The starting design was a 66-residue, four-helix minibinder set against an archaeal MAGE domain-containing protein, with its third helix at the centre of the interface. All structures and binding outcomes described here were computed, and none was measured.

Target sequence: MSRRIDMETKMRRAAQLLFYKHHREPGVKGWELRRSLGRGYLKAVKALDTYIQPIGLRVRIIGKEGEEIGWDVDEDSLSSARFYVVLREPLRLYDVSTAGWSIDDVAGLTIVLATIISRRGKVDRKKVEELLKEKFPEWKVETYIERYKRRGYIEEENGVLTLGWRTYAEVDIEKFLHYVVGAPTEEL

Starting binder sequence: EDILEIMIKRFKNKKYLKKLAKEVFENVDNPTTQKLLFNFFYFFFAGGEGKKLSFEEIVDFFDKLE

A model of the two together, with the target as the first chain:
Amino acid sequence: MSRRIDMETKMRRAAQLLFYKHHREPGVKGWELRRSLGRGYLKAVKALDTYIQPIGLRVRIIGKEGEEIGWDVDEDSLSSARFYVVLREPLRLYDVSTAGWSIDDVAGLTIVLATIISRRGKVDRKKVEELLKEKFPEWKVETYIERYKRRGYIEEENGVLTLGWRTYAEVDIEKFLHYVVGAPTEEL
Amino acid sequence: EDILEIMIKRFKNKKYLKKLAKEVFENVDNPTTQKLLFNFFYFFFAGGEGKKLSFEEIVDFFDKLE
Repeated sequence: MSRRIDMETKMRRAAQLLFYKHHREPGVKGWELRRSLGRGYLKAVKALDTYIQPIGLRVRIIGKEGEEIGWDVDEDSLSSARFYVVLREPLRLYDVSTAGWSIDDVAGLTIVLATIISRRGKVDRKKVEELLKEKFPEWKVETYIERYKRRGYIEEENGVLTLGWRTYAEVDIEKFLHYVVGAPTEEL
Repeated sequence: EDILEIMIKRFKNKKYLKKLAKEVFENVDNPTTQKLLFNFFYFFFAGGEGKKLSFEEIVDFFDKLE
């Protein structure tokens, strides 16, 4: 009886961390979950994952290199990973946040994201601006970057761009990078 | 290395681009990721400054490409 009450309490705390308390930096690190929930944190988060299935949600675990990892990996990997609540089913095409964007607007986003991901998640804004100016009018470059920041795809701190919460929540980063820079024949 | 240069070389061949688009359509279930990739492919192949196409129109473009 008290063990069941403890698990329900831990699951509620996991929900508070994952849904409510991290709005400025979406995704909760595994060590933060462990600090808040104790050594049984994975069991509590996994219980939450099961509990939210009927409302179309699941917990996604993203390793520090941007790859999705499972629940049954080593503790060091889980401790440094970020845990996100995401949609179990993908967004429908008309629901995606780029609805109504022109071809060039979306292509610019693809270039920016691929550049950040290829450079281990951090890149100087000026480098990204330089790359965008190769394909887009110079006057559009700042407009694009500010839009991508406003929509949550990227973040900027001290002139350095990183991936934003929406990219982690909505983009299949591994497949995205594969098709942007990878070779289908695997020659590289 | 410059990602743009890599993609420019890969997108010169129409048959390769059509194959890549088909692979994305069949193997990427994530609509946001599909949209990012298809708009990117279209832009490099056909341009797209200010142009607004639905996802279905872009898919149809690549399906009919020879």

Residues numbered up to 66 below are the binder's, and those from 90 upward are the target's. Helix 3 laid Leu36, Leu37, Phe40 and Phe43 along a largely nonpolar target surface that included Ala107, Ile111 and Phe176. Helix 1 reached Leu131 and Val180, helix 2 covered Tyr179, and helix 4 touched Leu93 and Ile103. The loop before helix 4 hydrogen-bonded to the target between Gly100 and Asp104.

## Variant 1

Mutating leucine 36 to methionine and lysine 52 to threonine gave a predicted loss against the starting design. Met36 kept Leu109 and Phe176 but lost Val171 and a backbone hydrogen bond to Thr110. Thr52 gave up the bond to the Gly100 backbone. Either mutation could have been responsible.

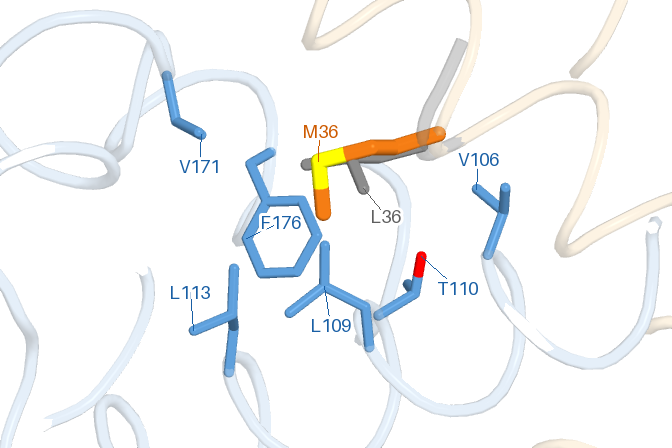
Leucine 36 to methionine near Leu109, Thr110 and Phe176, with the old side chain gray, the new one orange and target residues blue. The close-ups each come from a single predicted structure, whose polar contacts are dashed; the text counts only contacts that most of the models share.

## Variant 2

Asparagine 39 to serine was expected to hurt. Both side chains rested on Val106, but the binder's Phe40 lost contact with Val180. The smaller serine may have let helix 3 settle differently.

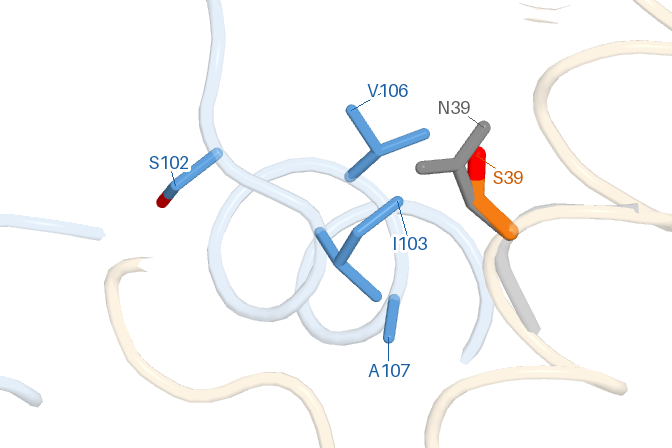
Asparagine 39 to serine, with target Ile103, Val106 and Ala107.

## Variant 3

For phenylalanine 41 to leucine with glutamate 49 to asparagine, the predicted effect was negative. Position 41 lost only a glancing contact with Tyr179, while Asn49 gained a backbone hydrogen bond to Asp104. These contacts did not explain the result.

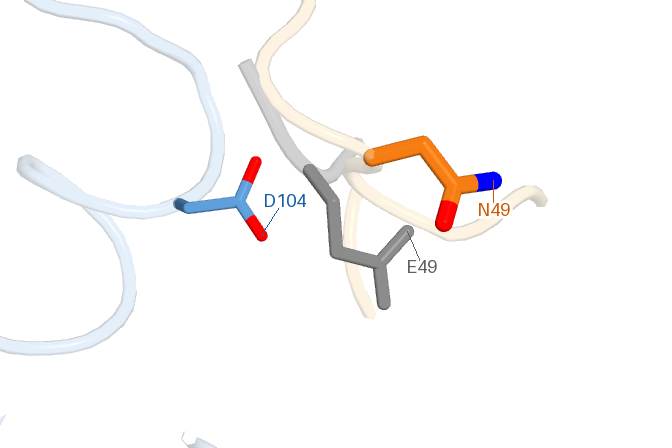
Glutamate 49 to asparagine beside target Asp104.

## Variant 4

Combining tyrosine 16 to phenylalanine with asparagine 39 to serine produced a predicted loss. Phe16 lay against Pro184 as tyrosine had, and Phe40 again left Val180. The resemblance to variant 2 pointed to the serine.

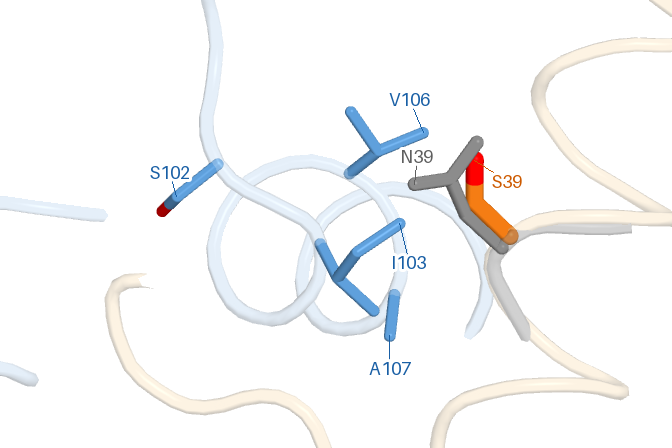
Asparagine 39 to serine near target Ser102, Ile103 and Val106.

## Variant 5

Aspartate 2 to phenylalanine and lysine 35 to tyrosine were together expected to hurt. Phe2 removed a negative charge near Glu134 but found no partner. Tyr35 traded lysine's hydrogen bonds to Thr98 for packing against Leu93, Val96 and Val106. The two effects could not be separated.

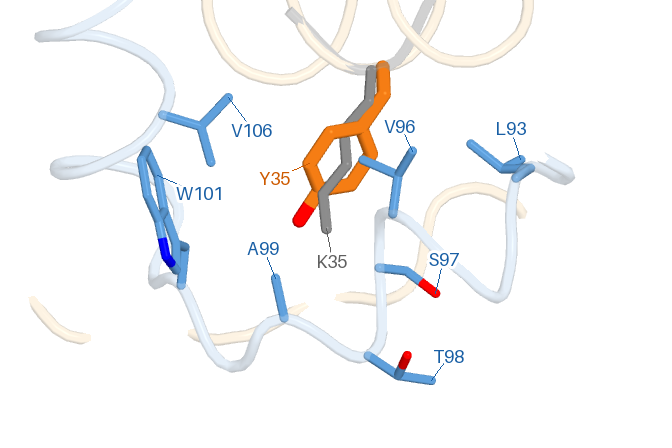
Lysine 35 to tyrosine among target Leu93, Val96, Thr98 and Val106.

## Variant 6

Leucine 4 to tyrosine, paired with phenylalanine 55 to tyrosine, brought a predicted loss. Tyr4 kept leucine's partners, reached Glu134 and Lys135, and hydrogen-bonded to the Leu131 backbone, while Tyr55 came away from Leu93. That lost packing, or the cost of burying a hydroxyl, may have outweighed the additions.

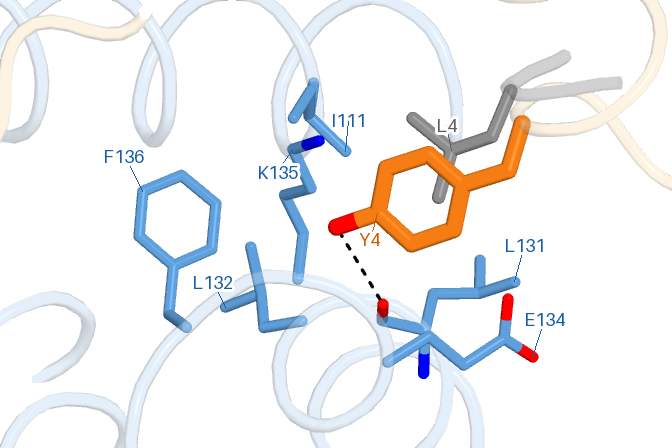
Leucine 4 to tyrosine, with target Ile111, Leu131, Glu134 and Lys135.

## Variant 7

Phenylalanine 40 to leucine gave a predicted gain and became the running best. Leu40 stayed on Thr110 and Ile111 but left Val180. Although some other packing lapsed, the binder's Pro31 and Phe55 reached Tyr94, and Gly48 formed a backbone hydrogen bond with Asp104. A smaller nonpolar residue probably let the whole binder seat better.

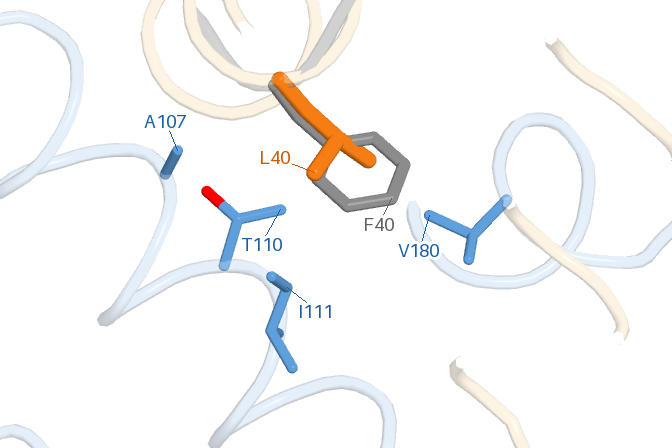
Phenylalanine 40 to leucine facing target Thr110, Ile111 and Val180.

## Variant 8

With Leu40 carried forward, leucine 20 to phenylalanine caused a large predicted loss. The ring pressed on Tyr179, which leucine had only grazed, but the new Pro31 and Gly48 contacts vanished and Phe43 left Ile103. Extra bulk may have shifted the rest of the binder.

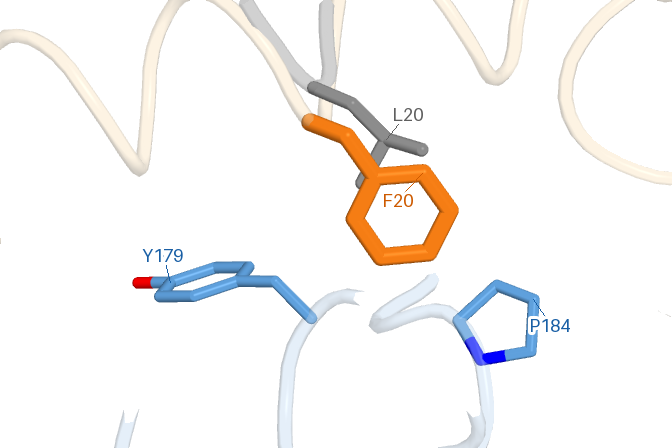
Leucine 20 to phenylalanine beside target Tyr179 and Pro184.

## Variant 9

Isoleucine 58 to tyrosine had a negative predicted effect. Isoleucine had leaned on Ile103, whereas tyrosine made no lasting target contact, and Phe55 also lost Tyr94. The larger ring probably fitted poorly where helix 4 met the target.

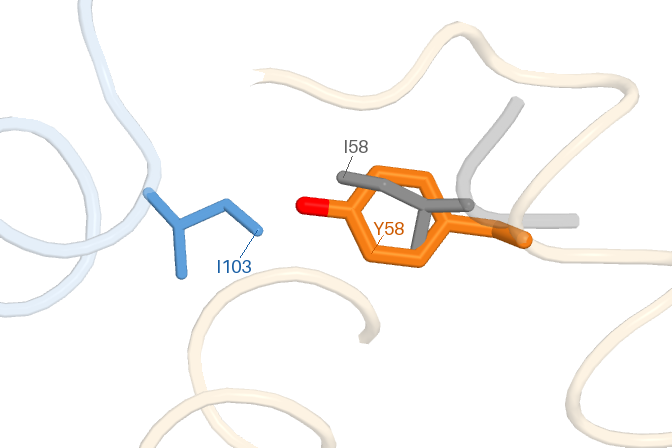
Isoleucine 58 to tyrosine, with target Ile103.

## Variant 10

Glutamate 23 to aspartate with phenylalanine 55 to methionine left predicted binding about the same. Asp23 added a hydrogen bond to Tyr179, while Met55 lost the contact with Tyr94. These changes may have cancelled, and neither was kept.

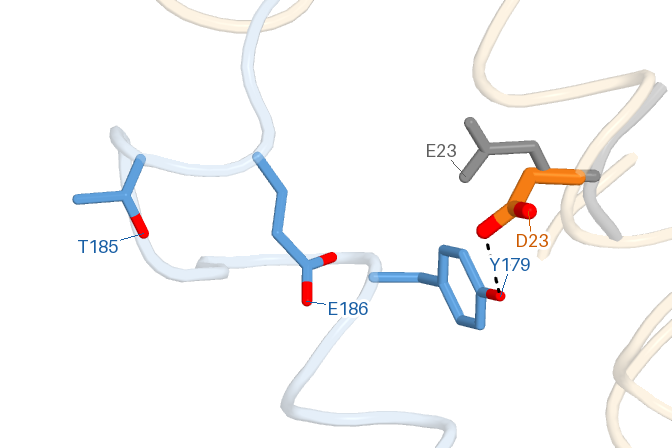
Glutamate 23 to aspartate near target Tyr179, Thr185 and Glu186.

## Variant 11

For aspartate 2 to valine plus leucine 40 to threonine, the predicted effect was neutral, so the running best stood. Val2 removed the like charge near Glu134. Thr40 lost Ile111 but hydrogen-bonded to Thr110, which may have compensated for its polarity.

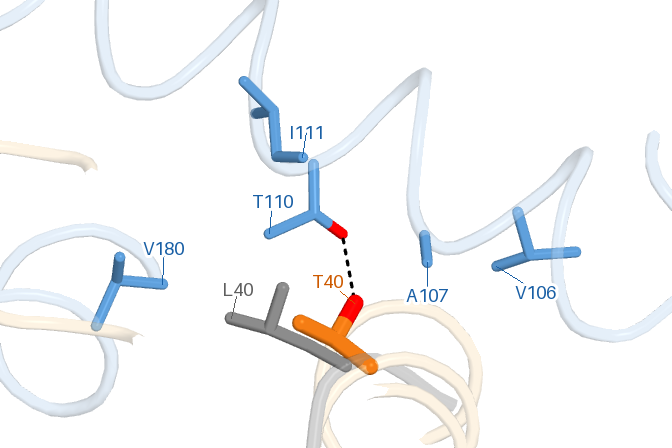
Leucine 40 to threonine, with target Ala107, Thr110 and Ile111.

## Variant 12

Changing tyrosine 16 to histidine and phenylalanine 44 to alanine was expected to hurt. His16 still met Pro184, and Ala44 lost only a faint contact with Lys135. Farther away, Pro31 and Phe55 left Tyr94, so one or both original rings may have supported the binder's shape.

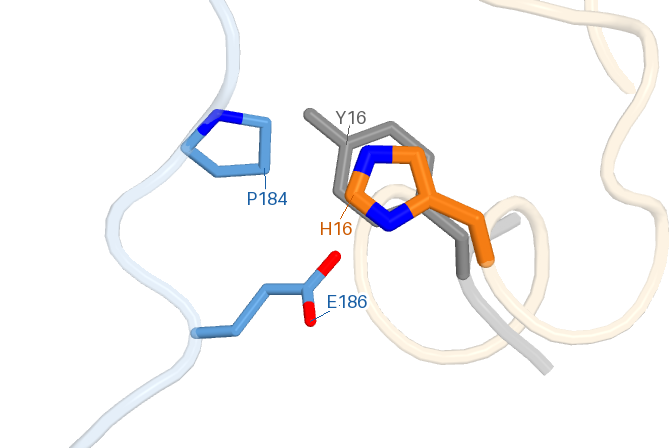
Tyrosine 16 to histidine beside target Pro184 and Glu186.

## Variant 13

Phenylalanine 43 to tyrosine was expected neither to help nor to hurt, and was not retained. The ring kept Ile103, Asp104, Ala107 and Phe136, while a hydrogen bond to the Lys135 backbone replaced packing on that residue. The site seemed to tolerate a hydroxyl without rewarding it.

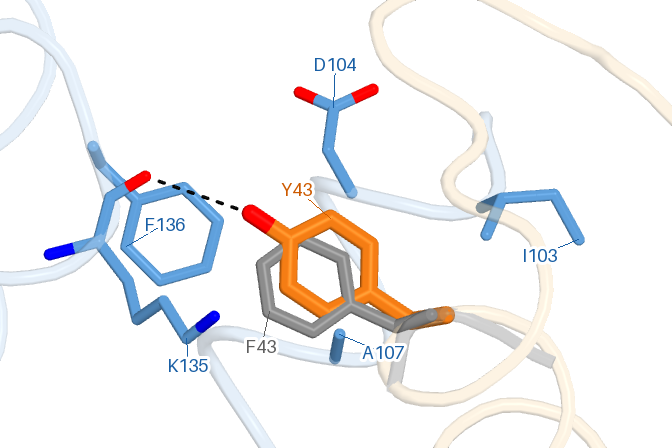
Phenylalanine 43 to tyrosine among target Ile103, Ala107, Lys135 and Phe136.

## Variant 14

Lysine 35 to phenylalanine with phenylalanine 45 to tyrosine made little predicted difference and was set aside. Phe35 exchanged hydrogen bonds to Thr98 for packing on Thr98 and Val106, while neighbouring Leu36 lost Leu109 and its bond to Thr110. Neither residue at position 45 steadily engaged the target.

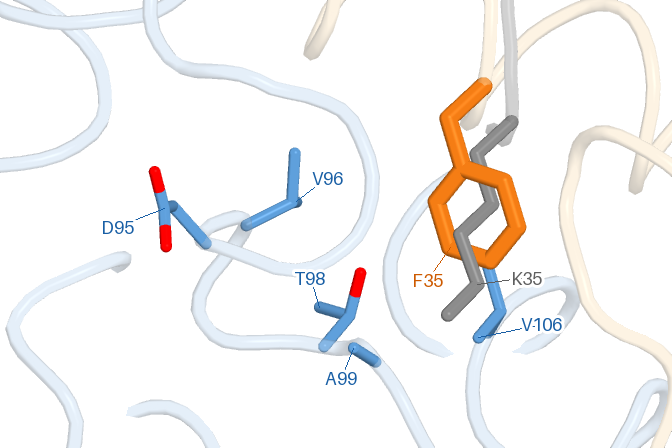
Lysine 35 to phenylalanine near target Val96, Thr98 and Val106.

## Variant 15

Leucine 20 to aspartate and leucine 40 to phenylalanine together gave a large predicted loss. Asp20 lost the light contact with Tyr179, and Phe40 met the same residues as leucine. Reversing variant 7 probably accounted for part of the cost, and a charge at a nonpolar position may have added to it.

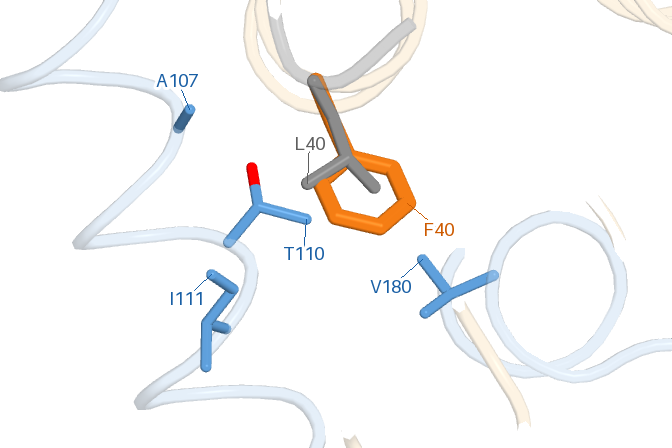
Leucine 40 to phenylalanine facing target Thr110, Ile111 and Val180.

## Variant 16

Tyrosine 16 to phenylalanine and lysine 35 to phenylalanine were together expected to help, and both joined Leu40 in the running best. Phe35 gave up lysine's hydrogen bonds and lay against Tyr94, Thr98 and Val106. Phe16 left Pro184, while the binder's Phe11, Leu20 and Phe44 gained packing on Val180, Tyr179 and Ile111, respectively. Neither mutation had given a predicted gain in its earlier pairing, so the benefit may have depended on the combination.

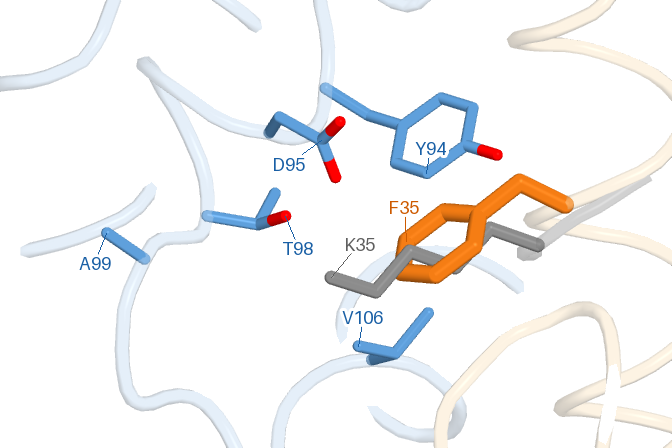
Lysine 35 to phenylalanine, with target Tyr94, Thr98 and Val106.

## Variant 17

For lysine 51 to methionine, the predicted effect was strongly negative. The backbone hydrogen bond with Ile103 survived, but Glu49 lost its bond to Asp104, Phe35 left Tyr94, and Ile6 left Val181. Removing the charge may have disturbed the loop, although position 51's own contact offered no explanation.

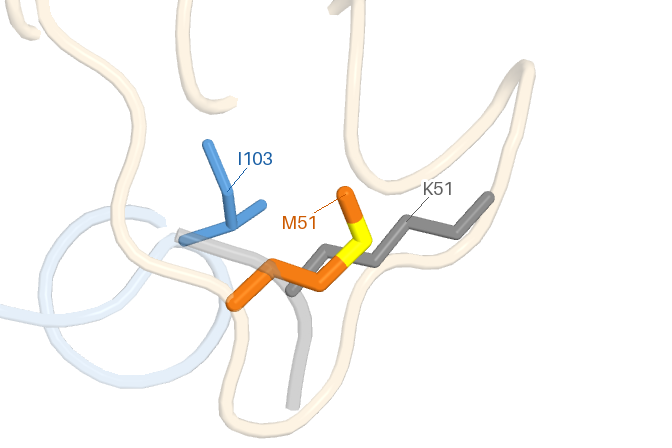
Lysine 51 to methionine beside target Ile103.

## Variant 18

Lysine 9 to threonine with asparagine 39 to leucine was expected to hurt substantially. Position 9 stayed off the interface. Leu39 kept Val106 and added Ile103, but Phe35, one helical turn away, lost Tyr94 and Thr98. Leucine may have displaced that ring, though it was not tested alone.

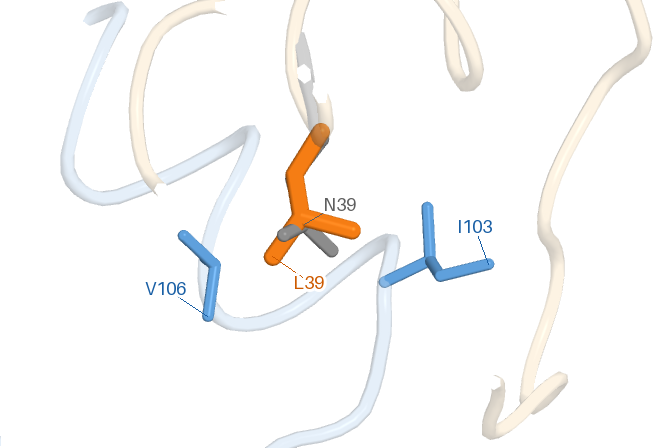
Asparagine 39 to leucine near target Ile103 and Val106.

## The resulting design

Variant 16 was the best overall and represented a large predicted gain over the start. It carried tyrosine 16 to phenylalanine, lysine 35 to phenylalanine and phenylalanine 40 to leucine, and its interface was modelled with confidence.

Final binder sequence: EDILEIMIKRFKNKKFLKKLAKEVFENVDNPTTQFLLFNLFYFFFAGGEGKKLSFEEIVDFFDKLE

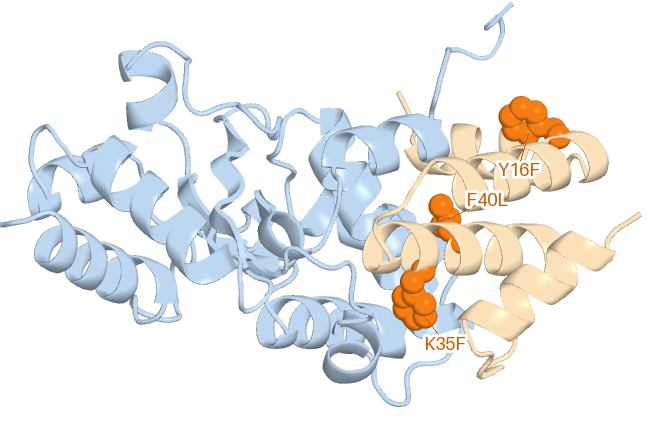
The whole final complex, with the target pale blue, the binder pale orange and side chains that differ from the start as orange spheres.

## What this target wants

The predictions favored a mostly nonpolar helix 3 as the core of the interface: Leu36 and Leu37 against Phe176, leucine rather than phenylalanine at position 40 beside Thr110, and either phenylalanine or tyrosine at 43 beside Phe136. Phenylalanine at 35, reaching Tyr94, was favored when accompanied by Phe16. Position 39 did best as asparagine, compared with variants carrying serine or leucine.

Around that core, the preferred design kept aliphatic side chains: Leu4 against Leu131, Leu20 against Tyr179 and Ile58 against Ile103. It also retained Phe55 beside Tyr94, and a polar loop at positions 49 to 52 that hydrogen-bonded to the target, with lysine strongly preferred to methionine at 51.

The predictions argued against larger rings at 20 and 58, and less directly against aspartate at 20 or alanine at 44. An added local contact often came with lost contacts elsewhere, so a mutation was best judged by how the whole binder sat afterwards.